# Minibinder variants against a bacterial glyoxalase

The target was a bacterial glyoxalase.

Target sequence: MSLNAITLNVSEMEKSVHFYKDLLGFKLIYGGYHNTFSSLELSGSFINLSLREGPIMSGWGRFIIHVEDVDAMYDALKDTGVFIEDKPKNASWNERYIHLKDPDGHDLSLAKPIEY

Starting binder sequence: GPAPTEKPPIFEGFEDAAAQATFEEDGKTLYLTFMLDENGKLLIYLVDEDGNSKQLSPKEYDEFMRRV

Predicted starting complex, target first:
Amino acid sequence: MSLNAITLNVSEMEKSVHFYKDLLGFKLIYGGYHNTFSSLELSGSFINLSLREGPIMSGWGRFIIHVEDVDAMYDALKDTGVFIEDKPKNASWNERYIHLKDPDGHDLSLAKPIEY
Amino acid sequence: GPAPTEKPPIFEGFEDAAAQATFEEDGKTLYLTFMLDENGKLLIYLVDEDGNSKQLSPKEYDEFMRRV
Repeated sequence: MSLNAITLNVSEMEKSVHFYKDLLGFKLIYGGYHNTFSSLELSGSFINLSLREGPIMSGWGRFIIHVEDVDAMYDALKDTGVFIEDKPKNASWNERYIHLKDPDGHDLSLAKPIEY
Repeated sequence: GPAPTEKPPIFEGFEDAAAQATFEEDGKTLYLTFMLDENGKLLIYLVDEDGNSKQLSPKEYDEFMRRV
């Protein structure tokens, strides 16, 4: 069994596409800044963004995105206004990571397995 | 798998889901649907392509995710 995509409700498509595409480096596969639905891909993982009016519910969980270099991502993001919980850390399960929130408060982590 | 170009289905009773994860297994599509109750408690449903649903216990959810 394989994960195809995670679909997130978003309040402002332009902000969310900017966050995932321009800041996190996802490739826009379908839709865009002004569409009601967008699909983005990074390293074989798909995130769908669905535009919704009204309050966006977050706090449902956390998804993990594997990136090439967590420290480089932190350095690029730390002065952009993105919510970052703390500096990069090494987890007890042998990953380097940071925890973020997207523009609607959806929780995510950027992670890389630690290689010795 | 092919890139998503369409919005996934919204099943009856799950219109207010906080998030949805889409999985492929043996040519079938399965959905995990993350709902929040009136107290903010997380409720997780496994939903098939026909809209048949089952609420997962925390143990059943862990077992499902181990197959991924």

All structures and outcomes here were computed, so statements about binding describe predicted interface quality and were not tested by experiment.

## A3N/T5Y

The first variant changed the binder's N-terminal loop, where Ala3 rested against target Ile29 and Phe46, and Thr5 against target Tyr30. The predicted effect was neutral, and the starting design was retained. Asn3 had no consistent partner, while Tyr5 lay against both Ile29 and Tyr30 of the target. Binder Pro2 and Glu24 also gained contact with target Asn4, so gains and losses may have cancelled.

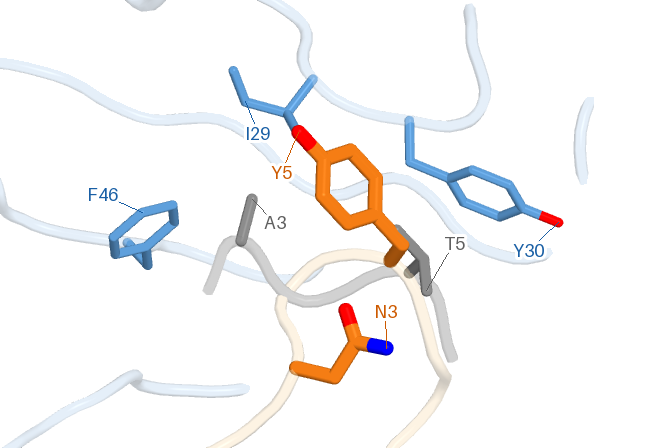
A3N/T5Y near target Ile29, Tyr30 and Phe46, with old side chains in gray, new ones in orange and target residues in blue. The close-ups each come from a single predicted structure, whose polar contacts are dashed; only those that persist from model to model count as bonds in the text.

## T5G/F23Y

Binder Thr5 touched target Tyr30, and Phe23, in the binder's first strand, lay across target Met1, Ser2 and Leu3. The variant scored about level with the starting design and was set aside. Tyr23 kept the same partners, suggesting room for an added hydroxyl. Gly5 only grazed the target, and the hydrogen bond from binder Lys7 to target Ser50 disappeared without evident cost.

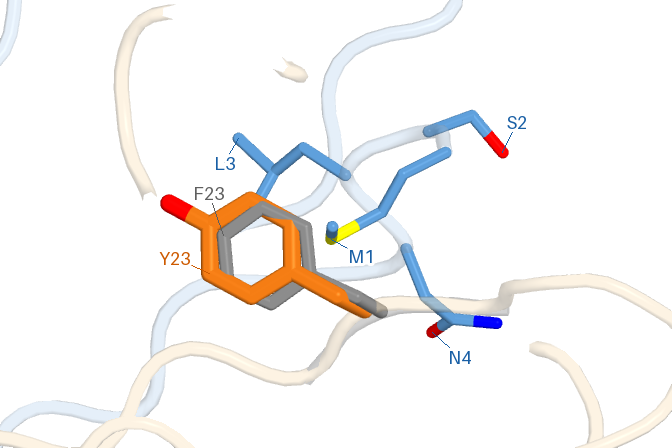
F23Y beside target Met1, Ser2, Leu3 and Asn4.

## Q20R/F23Y

Both substitutions fell in the binder's first strand, where Gln20 paired its backbone with target Thr7 and Phe23 covered the target's N-terminus. This variant was predicted to bind worse and was dropped. It could not be placed reliably on the target. Since F23Y had been tolerated alongside T5G, the long, charged Arg20 was the likelier cause.

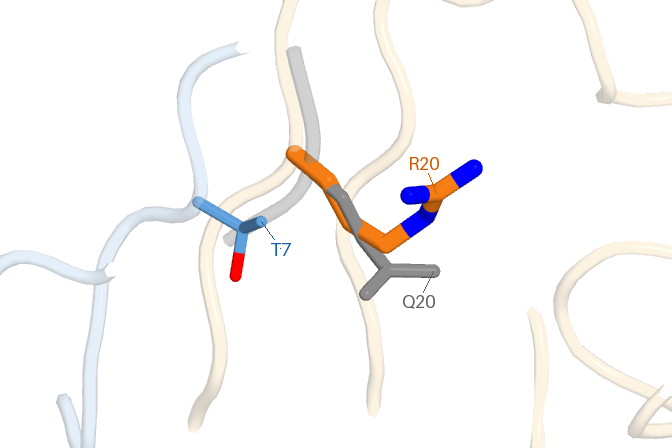
Q20R near target Thr7, with the variant superimposed on the earlier design's pose.

## E6Q/A21T

Binder Glu6, in the loop, brushed target Phe37, while Ala21, in the first strand, lightly touched target Leu3, Ala5 and Ile6. The predicted effect was negative, and the starting design stayed. No dependable binding arrangement emerged. A branched threonine may have crowded the paired strands, but its effect could not be separated from the loss of charge at position 6.

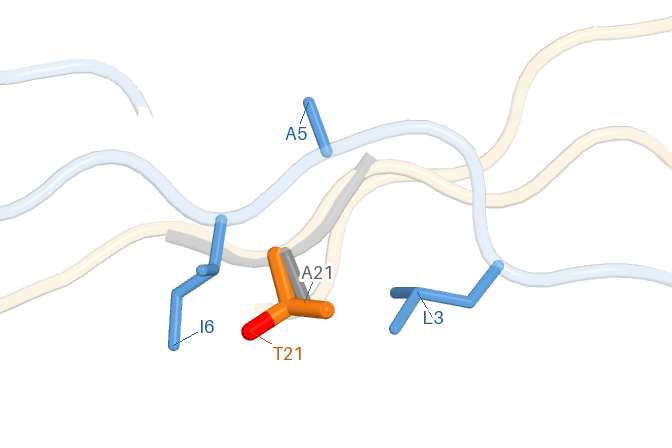
A21T next to target Leu3, Ala5 and Ile6.

## P4V/Q20V

Binder Pro4 sat against target Phe46 and Asn48, and Gln20 shared a backbone hydrogen bond with target Thr7. Modelled interface quality hardly changed, and neither substitution was kept. Val4 touched target Asn4 and Phe46 and bonded through its backbone to Asn48. Val20 preserved the strand pairing, plausibly because valine suits strands and the bond needed no glutamine side chain.

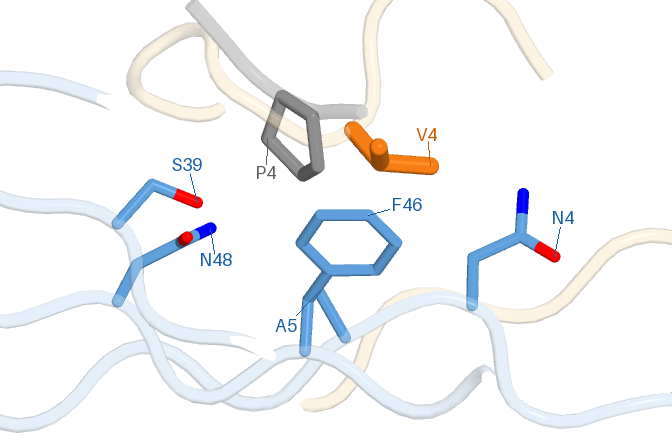
P4V among target Asn4, Ala5, Ser39, Phe46 and Asn48.

## A18V/A19G

In the binder's first strand, Ala18 contacted target Met57 and Trp60, and Ala19 also met Trp60. There was no clear predicted gain or loss, so both alanines stayed. Val18 held the same partners and added a backbone hydrogen bond to Trp60, whereas Gly19 made only faint contact. The larger residue may have compensated for the smaller one.

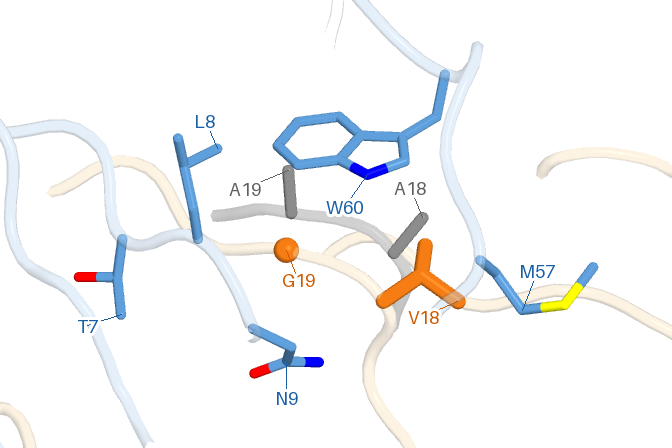
A18V/A19G with target Thr7, Leu8, Asn9, Met57 and Trp60.

## A17Q/E24S

Binder Ala17, just before the first strand, hydrogen-bonded through its backbone to target Asn9. Glu24, farther along the binder, paired with the backbone of target Ser2. The modelled interface improved greatly, and this variant became the best design so far.

Gln17 and Ser24 made the same backbone bonds as their predecessors, so the contacts did not explain the gain. Removing a charge from the strand of an acidic binder might have helped, but neither substitution was tested alone. Both were carried forward.

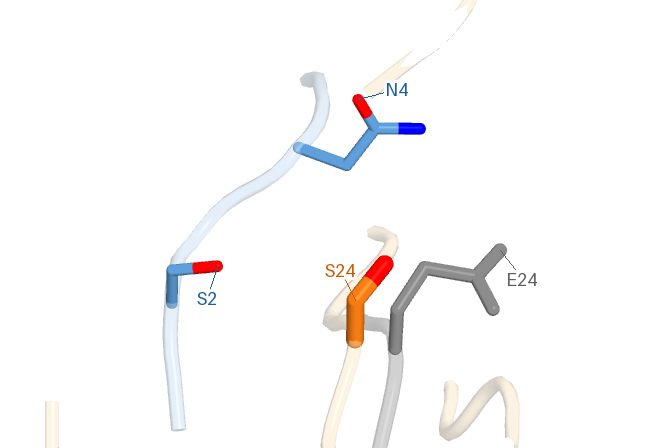
E24S beside target Ser2 and Asn4.

## T5Y/V68L

In the best design so far, binder Thr5 made a backbone hydrogen bond to target Tyr30, and the C-terminal Val68 scarcely reached target Met1, Ser2 and Leu3. The variant was predicted to bind about as well and was not adopted. Leu68 settled against those N-terminal residues and Tyr5 against target Ile29, while binder Lys7 lost its bond to target Ser50. Changes at the binder's two ends may have offset each other.

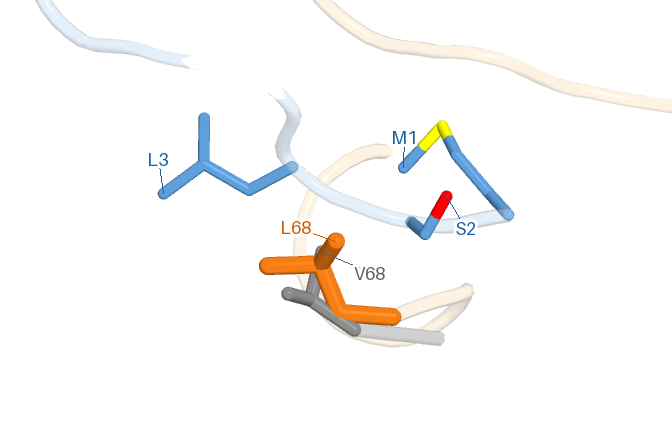
V68L near target Met1, Ser2 and Leu3.

## Q17S/F34I

The backbone of binder Gln17 bonded to target Asn9, and Phe34, in the second strand, leaned on target Trp60. A large predicted loss followed, and the variant was discarded. The model gave no trustworthy complex. Isoleucine may have been a poor replacement for an aromatic ring against tryptophan, although losing Gln17 could also have mattered.

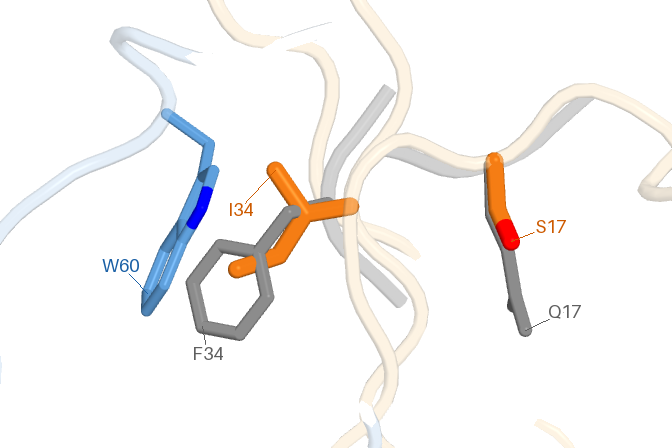
Q17S/F34I, with target Trp60 drawn.

## A18E/L42T

Binder Ala18 and Leu42, the latter in the third strand, both offered nonpolar surface to target Trp60. The variant was inferior by the score and was not kept. Both new residues still touched Trp60, Glu18 formed a salt bridge with target Arg52, and Thr42 hydrogen-bonded to the Trp60 backbone. These bonds may not have repaid the cost of stripping water from polar groups at a hydrophobic patch.

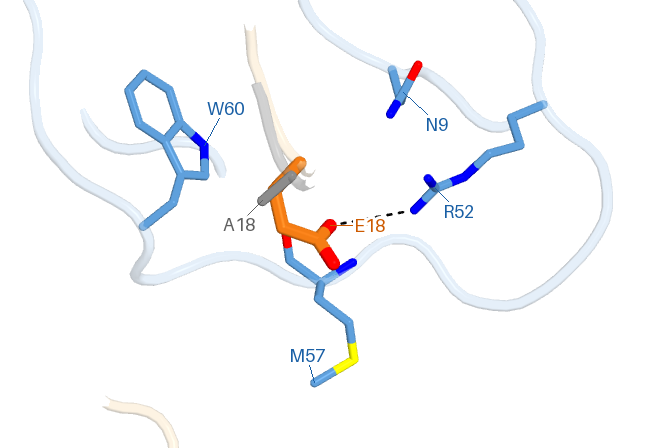
A18E among target Asn9, Arg52, Met57 and Trp60.

## T22V/F23W

Binder Thr22 paired with the backbone of target Asn4 and Ala5 and rested against Asn4, while Phe23 covered target Met1 through Leu3. The modelled interface deteriorated sharply, and both original residues stayed. The binder's position was left uncertain. Tryptophan may have been too bulky for this site, or the threonine hydroxyl may have been needed.

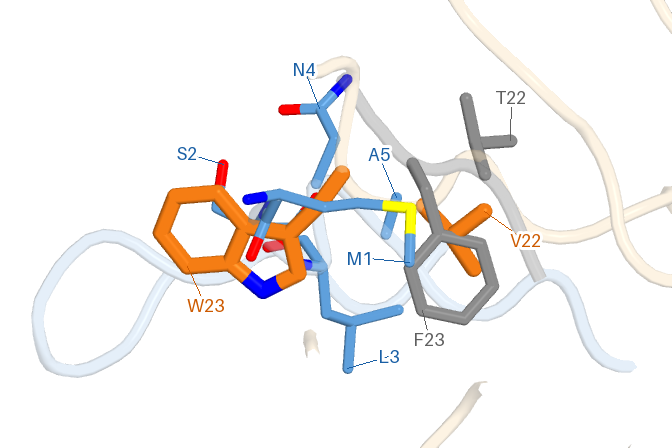
T22V/F23W overlaid on the earlier design's pose, along target Met1 through Ala5.

## D16P/L42V

Asp16, in the loop leading into the binder's first strand, formed a salt bridge with target Arg52, and binder Leu42 touched target Trp60. The predicted effect was strongly negative, so the pair was rejected. No reliable placement was found. Proline removed the charge and restricted the backbone, either of which could have hurt, though the shorter Val42 might have contributed.

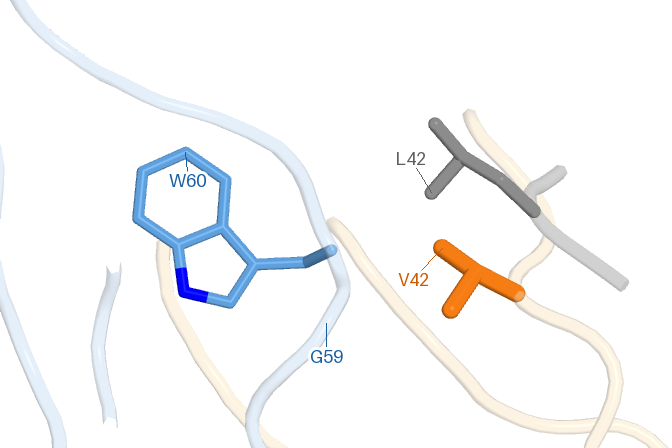
L42V next to target Gly59 and Trp60.

## A3P/T5Y

Binder Ala3 lay against target Ile29 and Phe46, and the backbone of Thr5 bonded to target Tyr30. By the score, the variant roughly matched the best design so far and did not replace it. Pro3 made no lasting contact, Tyr5 met target Ser39, and binder Lys7 again lost its bond to target Ser50. This loop seemed able to rearrange at little cost.

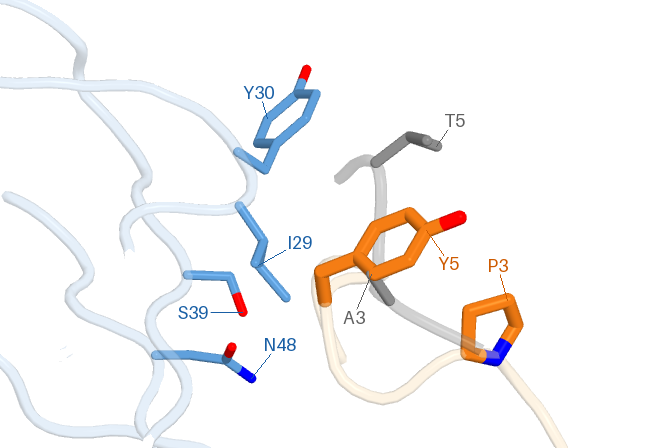
A3P/T5Y near target Ile29, Tyr30, Ser39 and Asn48, with the old binder superimposed on the new pose.

## P4W/A19W

Binder Pro4 skimmed target Tyr30, Phe37, Ser39 and Asn48, while Ala19 sat directly against target Trp60. With tryptophan at both positions, the design was predicted to bind far worse and was dropped. It had no well-defined position on the target. A large ring probably did not fit in the space of Ala19, although crowding at position 4 was also possible.

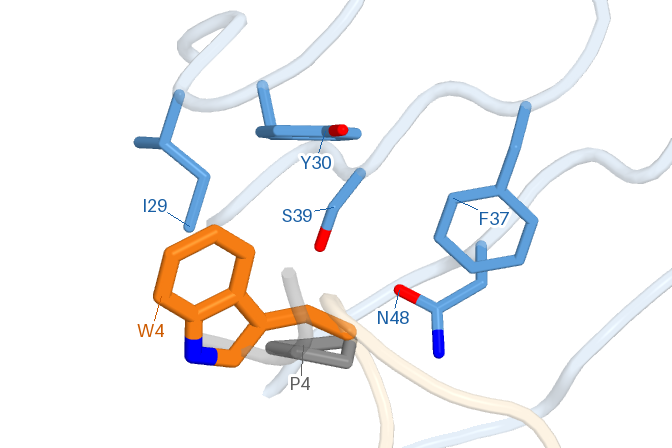
P4W among target Ile29, Tyr30, Phe37, Ser39 and Asn48.

## T5V/R67Y

Binder Thr5 had its backbone bond to target Tyr30, and Arg67, in the binder's helix, lay against target Met1. The result was a predicted loss, and neither substitution was retained. Val5 contacted target Ile29, Tyr30 and Ser39, but Tyr67 hardly reached Met1, and binder Lys7 let go of target Ser50. Because that bond had also vanished in neutral variants, poorer coverage of Met1 seemed the better explanation.

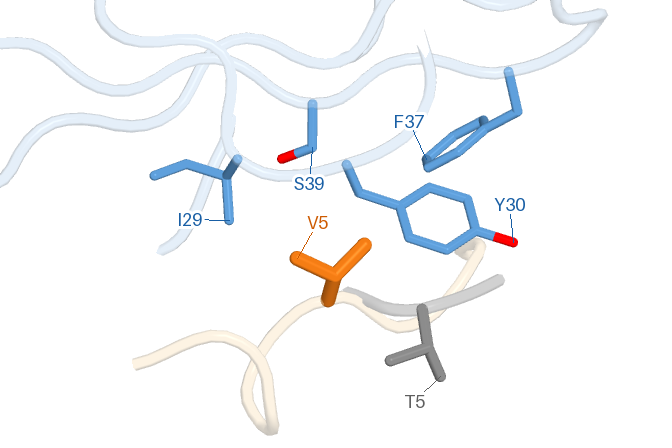
T5V beside target Ile29, Tyr30, Phe37 and Ser39.

## F23S/F34I

This variant replaced two aromatic binder residues, Phe23 over the target's N-terminus and Phe34 against target Trp60. It was far inferior by the score and was set aside. No credible complex was obtained. Loss of nonpolar surface at both sites was a plausible cause. F34I had now appeared in two large losses, though never alone.

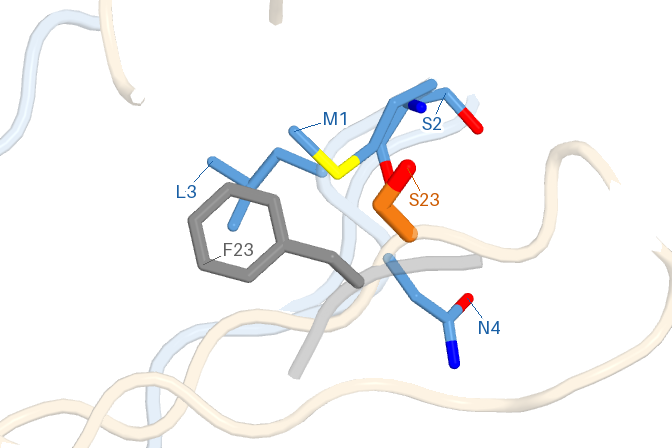
F23S placed on the earlier design's pose, beside target Met1 through Asn4.

## F23M/V68T

Binder Phe23 and Val68 both faced target Met1, Ser2 and Leu3, the first closely and the second loosely. The predicted loss was large, leaving the best design so far unchanged. The binding geometry was too uncertain to interpret. Flexible methionine may not have replaced a flat ring, and polar threonine may have further weakened the same nonpolar cluster.

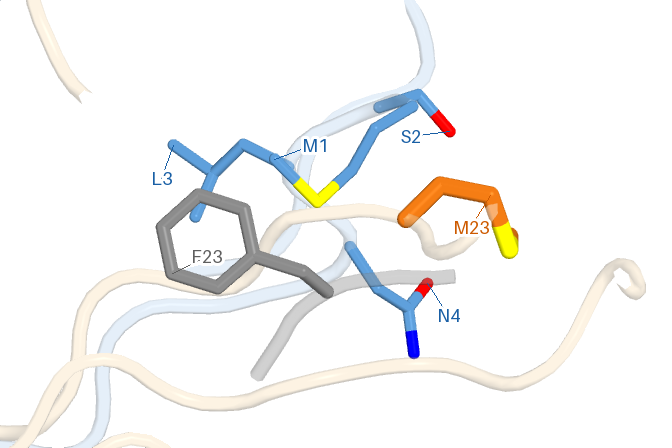
F23M near target Met1 through Asn4, with the variant overlaid on the earlier design's pose.

## L42V/V68L

Binder Leu42 contacted target Trp60, and Val68 lay at the fringe of target Met1, Ser2 and Leu3. The predicted effect was positive, making this the best design so far. Val42 kept the Trp60 contact, and the longer Leu68 fitted closely against the target's N-terminal residues.

Fuller packing there may have helped, but V68L had been neutral alongside T5Y, so Val42, a good strand former, could have shared the credit. Its acceptance here also pointed to proline as the main problem in D16P/L42V.

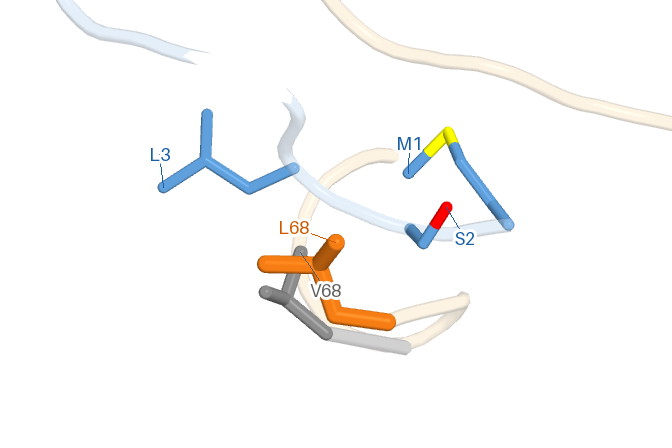
V68L facing target Met1, Ser2 and Leu3.

## R67W/L68M

Binder Arg67 now both touched target Met1 and shared a backbone hydrogen bond with it, while Leu68 spanned target Met1 through Leu3. The modelled interface deteriorated, and the variant was not kept. Trp67 and Met68 each contacted only Met1, and the backbone bond was gone. A narrower hold on the target's N-terminus was the likely reason.

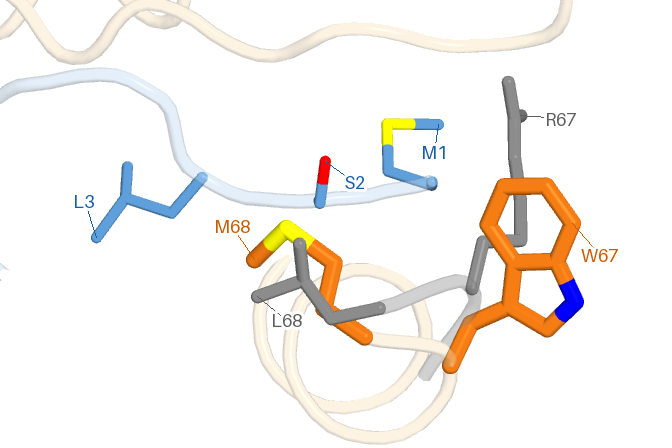
R67W/L68M beside target Met1, Ser2 and Leu3.

## A17Q/E24S/L42V/V68L

The best design overall carried these four substitutions. It was predicted to bind far better than the starting design, and its interface was modelled with confidence.

Final binder sequence: GPAPTEKPPIFEGFEDQAAQATFSEDGKTLYLTFMLDENGKVLIYLVDEDGNSKQLSPKEYDEFMRRL

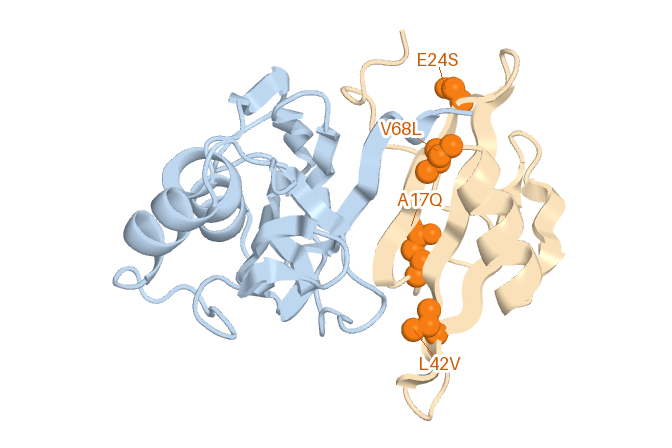
The whole final complex, with the target in pale blue, the binder in pale orange and the side chains of A17Q/E24S/L42V/V68L as orange spheres.

## What the predictions favored

The predictions favored a binder strand paired with the target's first strand, with binder positions 20, 22 and 24 bonding to the backbone of target Thr7, Ala5, Asn4 and Ser2. Glutamine or valine served at position 20. The largest gain came with Gln17 and Ser24 together, and in the final model Ser24 also hydrogen-bonded to target Asn4. Nearby, binder Asp16 supplied an acidic partner for target Arg52.

Two nonpolar clusters flanked the strand. Around target Met57 and Trp60, the preferred binder residues were small at 18 and 19, aromatic at 34, and aliphatic at 36 and 42. Around target Met1 through Leu3, they were phenylalanine or tyrosine at 23, supported by Phe64, Arg67 and Leu68. Binder positions 3 to 5 accepted several side chains without a predicted gain.

Since substitutions came in pairs, the warnings were inferences. The predictions argued against polar residues at binder positions 18 and 42, proline at 16, tryptophan at 4 and 19, arginine at 20 and possibly threonine at 21. They also disfavored serine, methionine or tryptophan at 23, isoleucine at 34, and aromatic rings at 67.